# Mutations in a minibinder against MarR

The target is the multiple antibiotic resistance protein MarR from Frondihabitans.

Target sequence: MKNVQTTDGATPDLDALVAAYSALQRQNVRITTMAAEHFSIGPTDLRALMYAAWNVHLTPKQLADSLELTTGATTSLIDRVDRAGLLERRPHPTDRRSVTLELTDLGREAVDFVTQTYRAAFVDALPASDHVAIARALRLIAGSLETILTTAPGDVRAEGEGS

Starting binder sequence: SKPTLKEVYEEVVELLGRIDGFEDNADYLERAYKRYEKNGGKPEMAKFIIAMMKYNLKEALRKLEEEGDDDDEDDIEEIKELLKKLDEL

Backbone model:
Amino acid sequence: MKNVQTTDGATPDLDALVAAYSALQRQNVRITTMAAEHFSIGPTDLRALMYAAWNVHLTPKQLADSLELTTGATTSLIDRVDRAGLLERRPHPTDRRSVTLELTDLGREAVDFVTQTYRAAFVDALPASDHVAIARALRLIAGSLETILTTAPGDVRAEGEGS
Amino acid sequence: SKPTLKEVYEEVVELLGRIDGFEDNADYLERAYKRYEKNGGKPEMAKFIIAMMKYNLKEALRKLEEEGDDDDEDDIEEIKELLKKLDEL
């Protein structure tokens, strides 16, 4: 972004960055909604499949935490996507009392529909020379957001140790 | 005279199916397109299917131009024709 107004009296470049990111997130919602409809599942079901694609040996507990669901809601979701042939339970490799959640071929198809749509958009919108730098920037932003969420005001050790 | 999305899709899948390393991509596109038809051919989904075909053709083109030999020249020209057809849909 070059030669956009940079003077002190102009709309801050940061506001423009936040607005651009918000616009991207709105398109993400539209794409994931369309994909979920395309595969006849709910949006949360699709998110579960996406987590299974990105997390080796995903457990039901990890899924519940990531989706912010209760144990019961998570079990119902897993049963539903299992019956639909999208996800299956497998024995956990090191904990016999637990299972991992694994994508089936059909579940992989649903995930790949989403990820290939994004890959196509990135290839179309960005020169290949920018991909590494942008990926790094997105990871840094995600890390900062994670830090903010895990460093709640009550976690400040130097002040107000909470009640 | 103008090709339909279905005609272009069939050419894309056939071409990618004969390019080393793209057989799974061809199968994937075929499954995606068949589901699109089963769901009634919705216009917004057609746009996503076209984008998927373009992406795979561009990756195949890059591979053939970097690694290819004289035997690949016809496939390279076919890819370029298909990309042009997709832009016209």

All structures are predicted, and every binding outcome is computed from their interfaces rather than measured.

## The surface around target M34 and H38

The first design carries M45I, in binder helix 3, and the modelled interaction gets stronger. Isoleucine packs against the same target residues as methionine: M34, H38 and F113. Nearby, binder N39 gains packing against H38, while binder R31 leaves target E109. A stiffer, branched side chain may fit this largely nonpolar site at a lower cost in flexibility. M45I is carried into the working design.

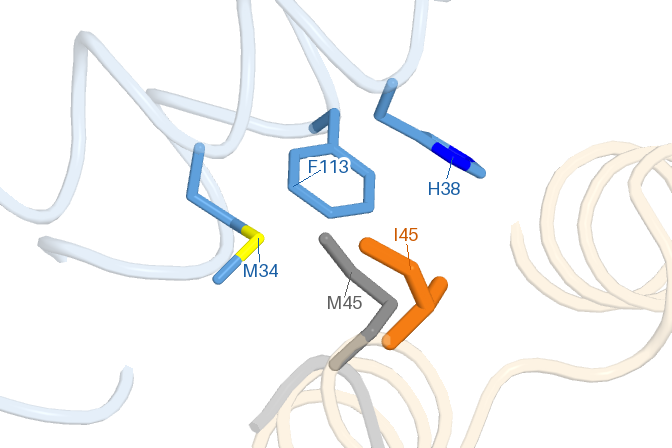
M45I with target M34, H38 and F113; in all close-ups the old side chain is gray, the new one orange and the target's residues blue. The close-ups each come from a single predicted structure, whose polar contacts are dashed; the discussion ignores those that don't recur across predictions.

With N39H, in binder helix 2, the modelled interaction gets much weaker. The asparagine rests against target H38 and hydrogen-bonds to both its backbone and its side chain, whereas histidine keeps no stable contact with the target. The bulkier ring probably cannot reproduce the geometry of the small amide, and N39 is retained.

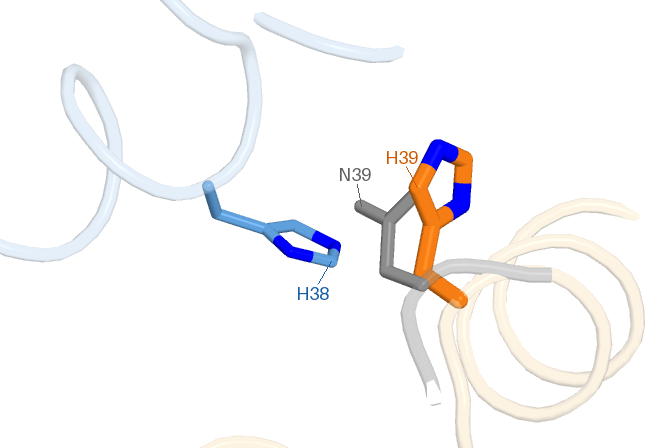
N39H beside target H38.

E44L+F48Q, both in helix 3, is strongly disfavored by the calculation. Leucine touches target M34 as glutamate does. Glutamine at 48 stays against target F113 and T117 and adds a hydrogen bond to T117, but gives up the phenylalanine's packing on I31 and M34. Hydrogen bonds from binder N39 and N56 are also lost, and new salt bridges from binder R31 and K42 do not compensate. Placing an amide in a hydrophobic patch is a plausible cause, although neither mutation is tested alone.

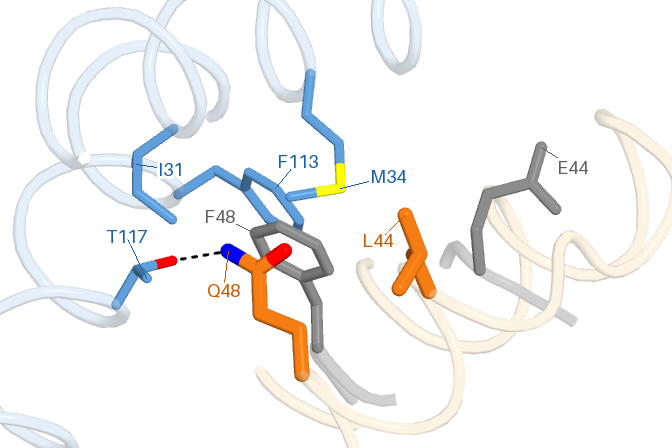
E44L+F48Q with target I31, M34, F113 and T117.

## The target helix from D112 to V123

The next design, F48L+Y55E, makes the modelled interaction weaker. Leucine keeps target I31, M34 and F113 but does not reach T117. Glutamate at 55 forms a salt bridge with target R119 and still touches A120 and V123, but loses the tyrosine's contact with Q116. Binder N56 also stops hydrogen-bonding to Q116. The new charge pair apparently does not repay the removal of aromatic surface, though the cost cannot be divided between the mutations.

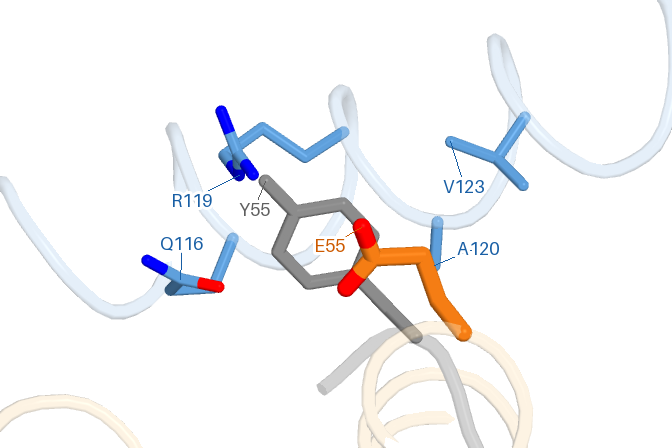
Y55E with target Q116, R119, A120 and V123.

The calculation disfavors Y28D, in helix 2. Tyrosine lies against target D112 and Q116, while aspartate loses this packing and brings a negative charge close to D112. Binder M52 also loses target F113, and the hydrogen bond from binder N56 to Q116 disappears. Charge repulsion and the missing ring probably both contribute.

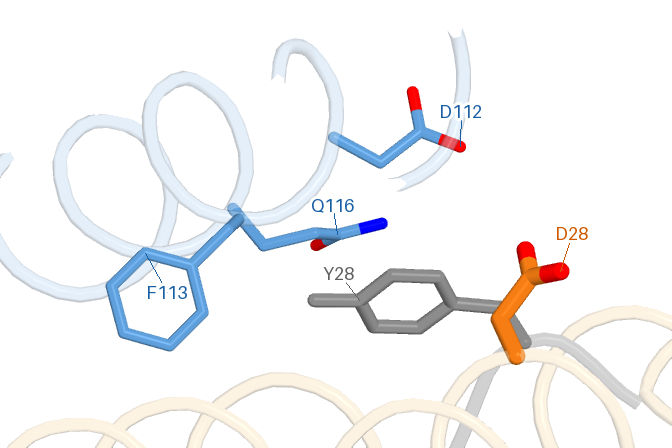
Y28D with target D112, F113 and Q116.

## Side chains facing target M34, H38 and F39

For R35N+I45N, the modelled interaction gets much weaker, and the binder can no longer be placed reliably on the target. In the working design, R35 of helix 2 lies along target H38 and F39 and forms a salt bridge with E109, while I45 packs on M34, H38 and F113. A short, neutral amide offers neither arginine's reach and charge nor isoleucine's nonpolar surface, so either mutation could be responsible.

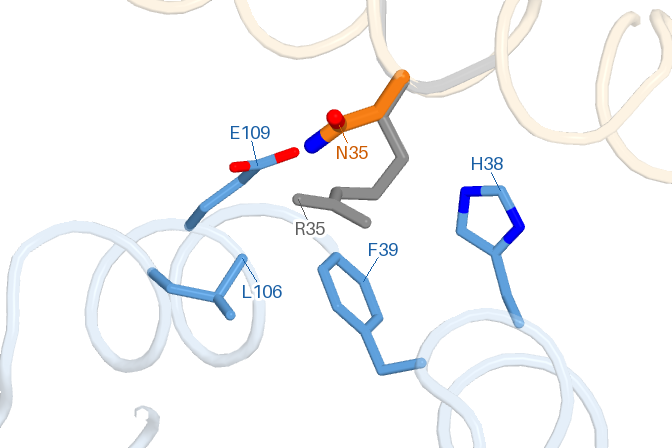
R35N superimposed on the working design's pose, with target H38, F39, L106 and E109.

E44K leaves the modelled interaction essentially unchanged. Lysine and glutamate both touch target M34, presumably through their methylene groups, so the sign of the charge seems to matter little here. The working design keeps E44.

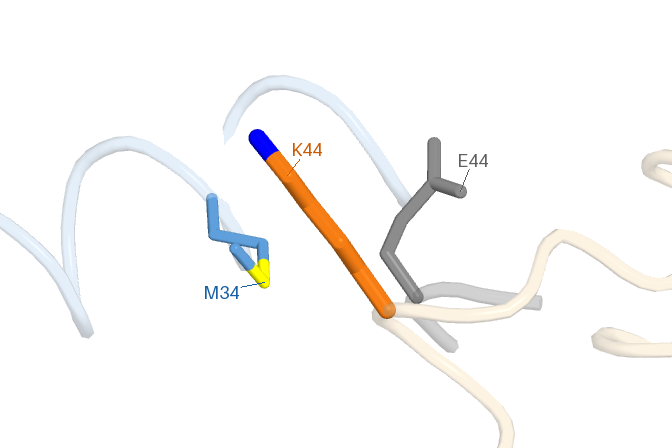
E44K beside target M34.

When I45H is introduced, the modelled interaction gets weaker. Histidine retains target M34 but loses the isoleucine's contacts with H38 and F113. Binder N39 loses its packing and side-chain hydrogen bond with H38, and binder F48 separates from F113, although binder R31 gains a salt bridge to target E109. A flat, polar ring appears to fit poorly and to disturb its neighbors.

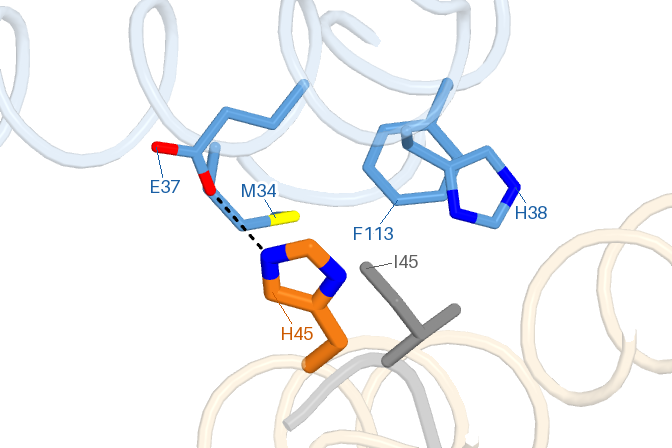
I45H with target M34, E37, H38 and F113.

## The stretch from target F113 to V123

Y55F is strongly disfavored by the calculation, which finds no dependable binding pose. The tyrosine packs against target Q116, R119, A120 and V123, and the mutation removes only its hydroxyl group. That group hydrogen-bonds to R119 in the starting design, but the bond is not seen in the working design. The contacts therefore do not explain the size of the effect.

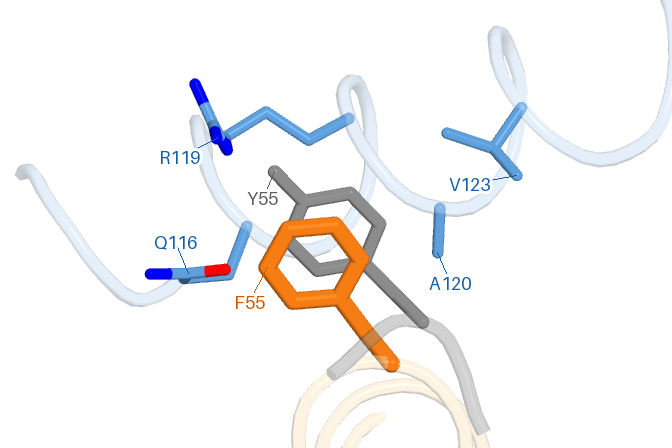
Y55F with target Q116, R119, A120 and V123.

M52I, in helix 3, makes the modelled interaction stronger. Both side chains pack on target F113 and Q116, and the only other difference is that binder I45 loses contact with target M34. No new contact accounts for the gain, though the more rigid isoleucine may present a better-defined surface to F113. The working design now carries M45I+M52I.

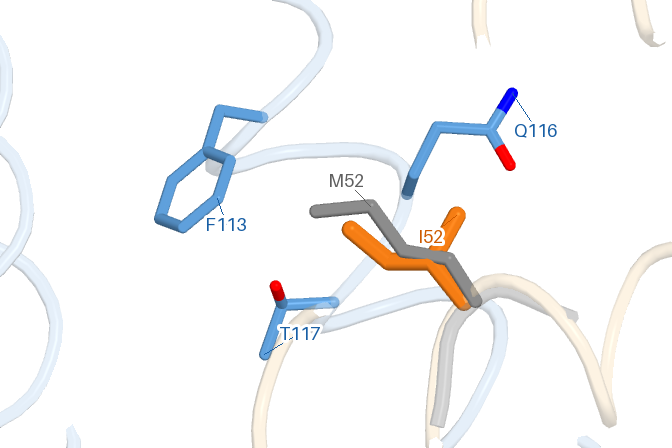
M52I with target F113, Q116 and T117.

## Between target H38 and F113

I45N, this time on its own, makes the modelled interaction much weaker and leaves the binder's position uncertain. The isoleucine it replaces packs on target H38 and F113. Asparagine probably brings an amide into a site that cannot satisfy it with hydrogen bonds. This mutation could by itself account for the earlier result with R35N+I45N, so the effect of R35N remains unresolved.

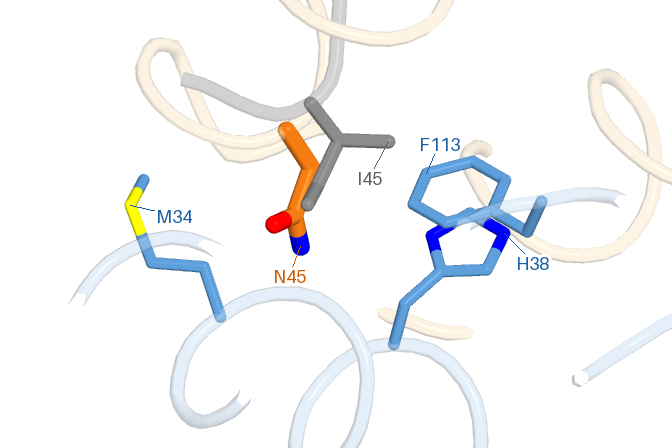
I45N with target M34, H38 and F113.

The calculation strongly disfavors I45L. Leucine touches target M34 and H38 but loses F113. Binder N39 again gives up its packing and side-chain hydrogen bond with H38, and binder Y55 loses target Q116. Salt bridges appear from binder R31 to target E109 and from binder K42 to target E37, as they do with E44L+F48Q, without rescuing the design. Since leucine and isoleucine are isomers, this site appears to select for shape as well as hydrophobicity.

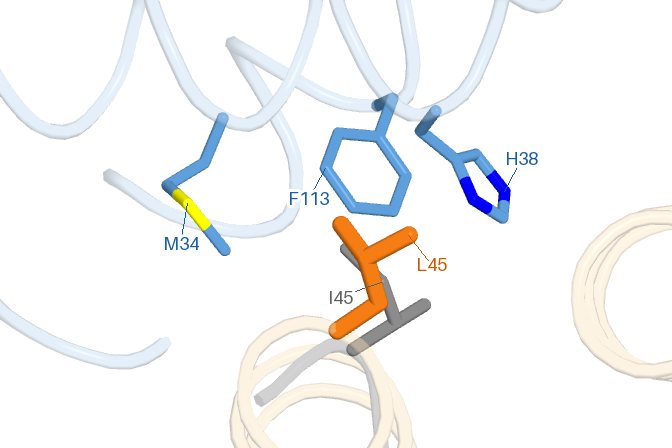
I45L with target M34, H38 and F113.

## The center and flanks of the interface

Y28F+E59I is favored by the calculation. In the working design, Y28 packs on target E109 and D112 and hydrogen-bonds to the backbone of F113. Phenylalanine gives up that bond and the E109 contact, and lies against D112, F113 and Q116. In helix 3, E59 only grazes target V123, and I59 makes no lasting contact. The repositioned ring is a plausible source of the gain, but no design separates the mutations. Both enter the working design.

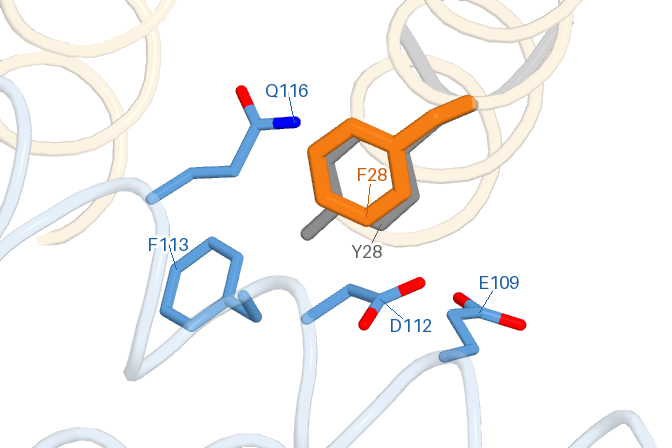
Y28F with target E109, D112, F113 and Q116.

With I52K, the modelled interaction gets much weaker, and no trustworthy complex is predicted. Isoleucine packs against target F113 and Q116 near the middle of the interface. Lysine would probably have to bury its charge there without an acidic partner, whereas methionine and isoleucine are both nonpolar.

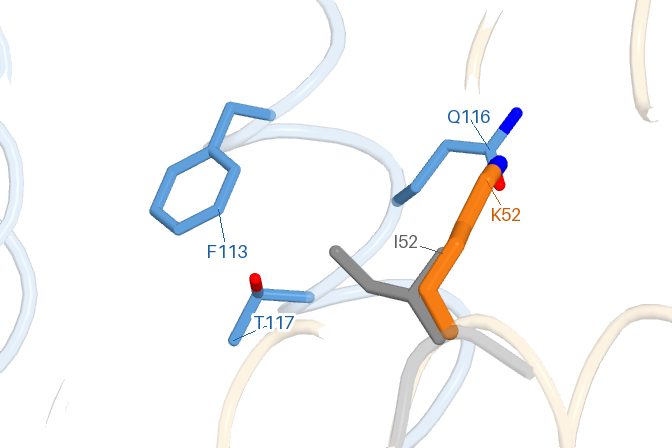
I52K superimposed on the working design's pose, with target F113, Q116 and T117.

R35W is strongly disfavored by the calculation, and the binding pose becomes unreliable. Arginine combines packing on target H38 and F39 with a salt bridge to E109. Tryptophan offers ample nonpolar surface but cannot pair with the glutamate, and its rigid rings may not fit where the slender arginine lies.

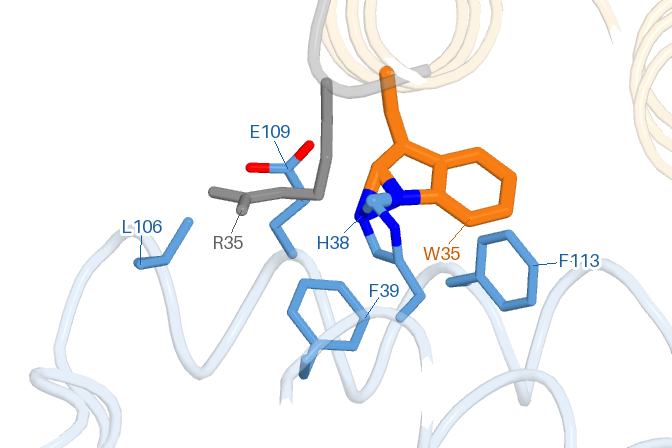
R35W with target H38, F39, L106, E109 and F113.

Under Y55S, the modelled interaction gets weaker. Of the tyrosine's partners, target Q116, R119, A120 and V123, serine reaches only A120. Binder I52 shifts from target F113 to T117, binder N56 loses its hydrogen bond to Q116, and binder K58 loses its salt bridge to target D124. New packing by binder I45 on M34 and I59 on V123 does not make up the difference. Reduced coverage is a likely cause, but it does not explain why phenylalanine fares worse than serine.

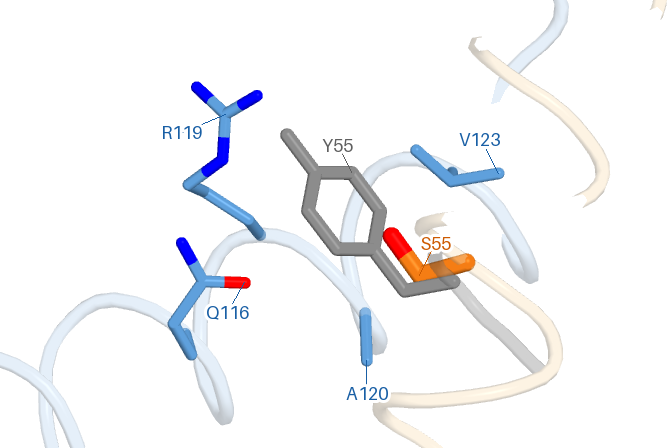
Y55S with target Q116, R119, A120 and V123.

## The assembled interface

The best design overall carries Y28F+M45I+M52I+E59I. Its modelled interaction is much stronger than that of the starting design, and its interface is predicted with confidence.

Final binder sequence: SKPTLKEVYEEVVELLGRIDGFEDNADFLERAYKRYEKNGGKPEIAKFIIAIMKYNLKIALRKLEEEGDDDDEDDIEEIKELLKKLDEL

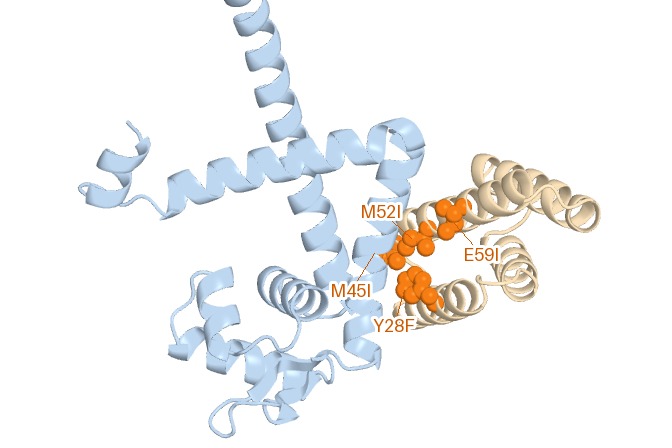
The whole final complex, with the target in pale blue, the binder in pale orange and the side chains that differ from the start as orange spheres.

## What MarR wants from a binder

The predictions favor a nonpolar center on binder helix 3. F48 covers target I31, M34, F113 and T117, and both designs that replace it are disfavored, although each carries another mutation. I52 sits against target F113 and Q116, and I45 rests on target H38 in the final complex. Isoleucine is preferred over methionine at both positions, and even leucine is a poor substitute at 45.

On one flank, the predictions favor binder N39, whose amide hydrogen-bonds to target H38, and binder R35, which lies along H38 and F39 and pairs with E109. On the other, they favor tyrosine at binder position 55, spanning target Q116, R119, A120 and V123, accompanied by binder N56 bonding to Q116 and K58 pairing with D124. Binder position 28 suits an aromatic ring against target D112 and Q116, with phenylalanine favored in combination with E59I. Position 44 accepts either glutamate or lysine.

The predictions argue against polar side chains at binder position 45, lysine at 52, a negative charge facing target D112, and bulky rings in place of binder R35 or N39. Every design that gains a salt bridge while losing established packing is disfavored, and mutations as conservative as I45L and Y55F carry a large predicted cost.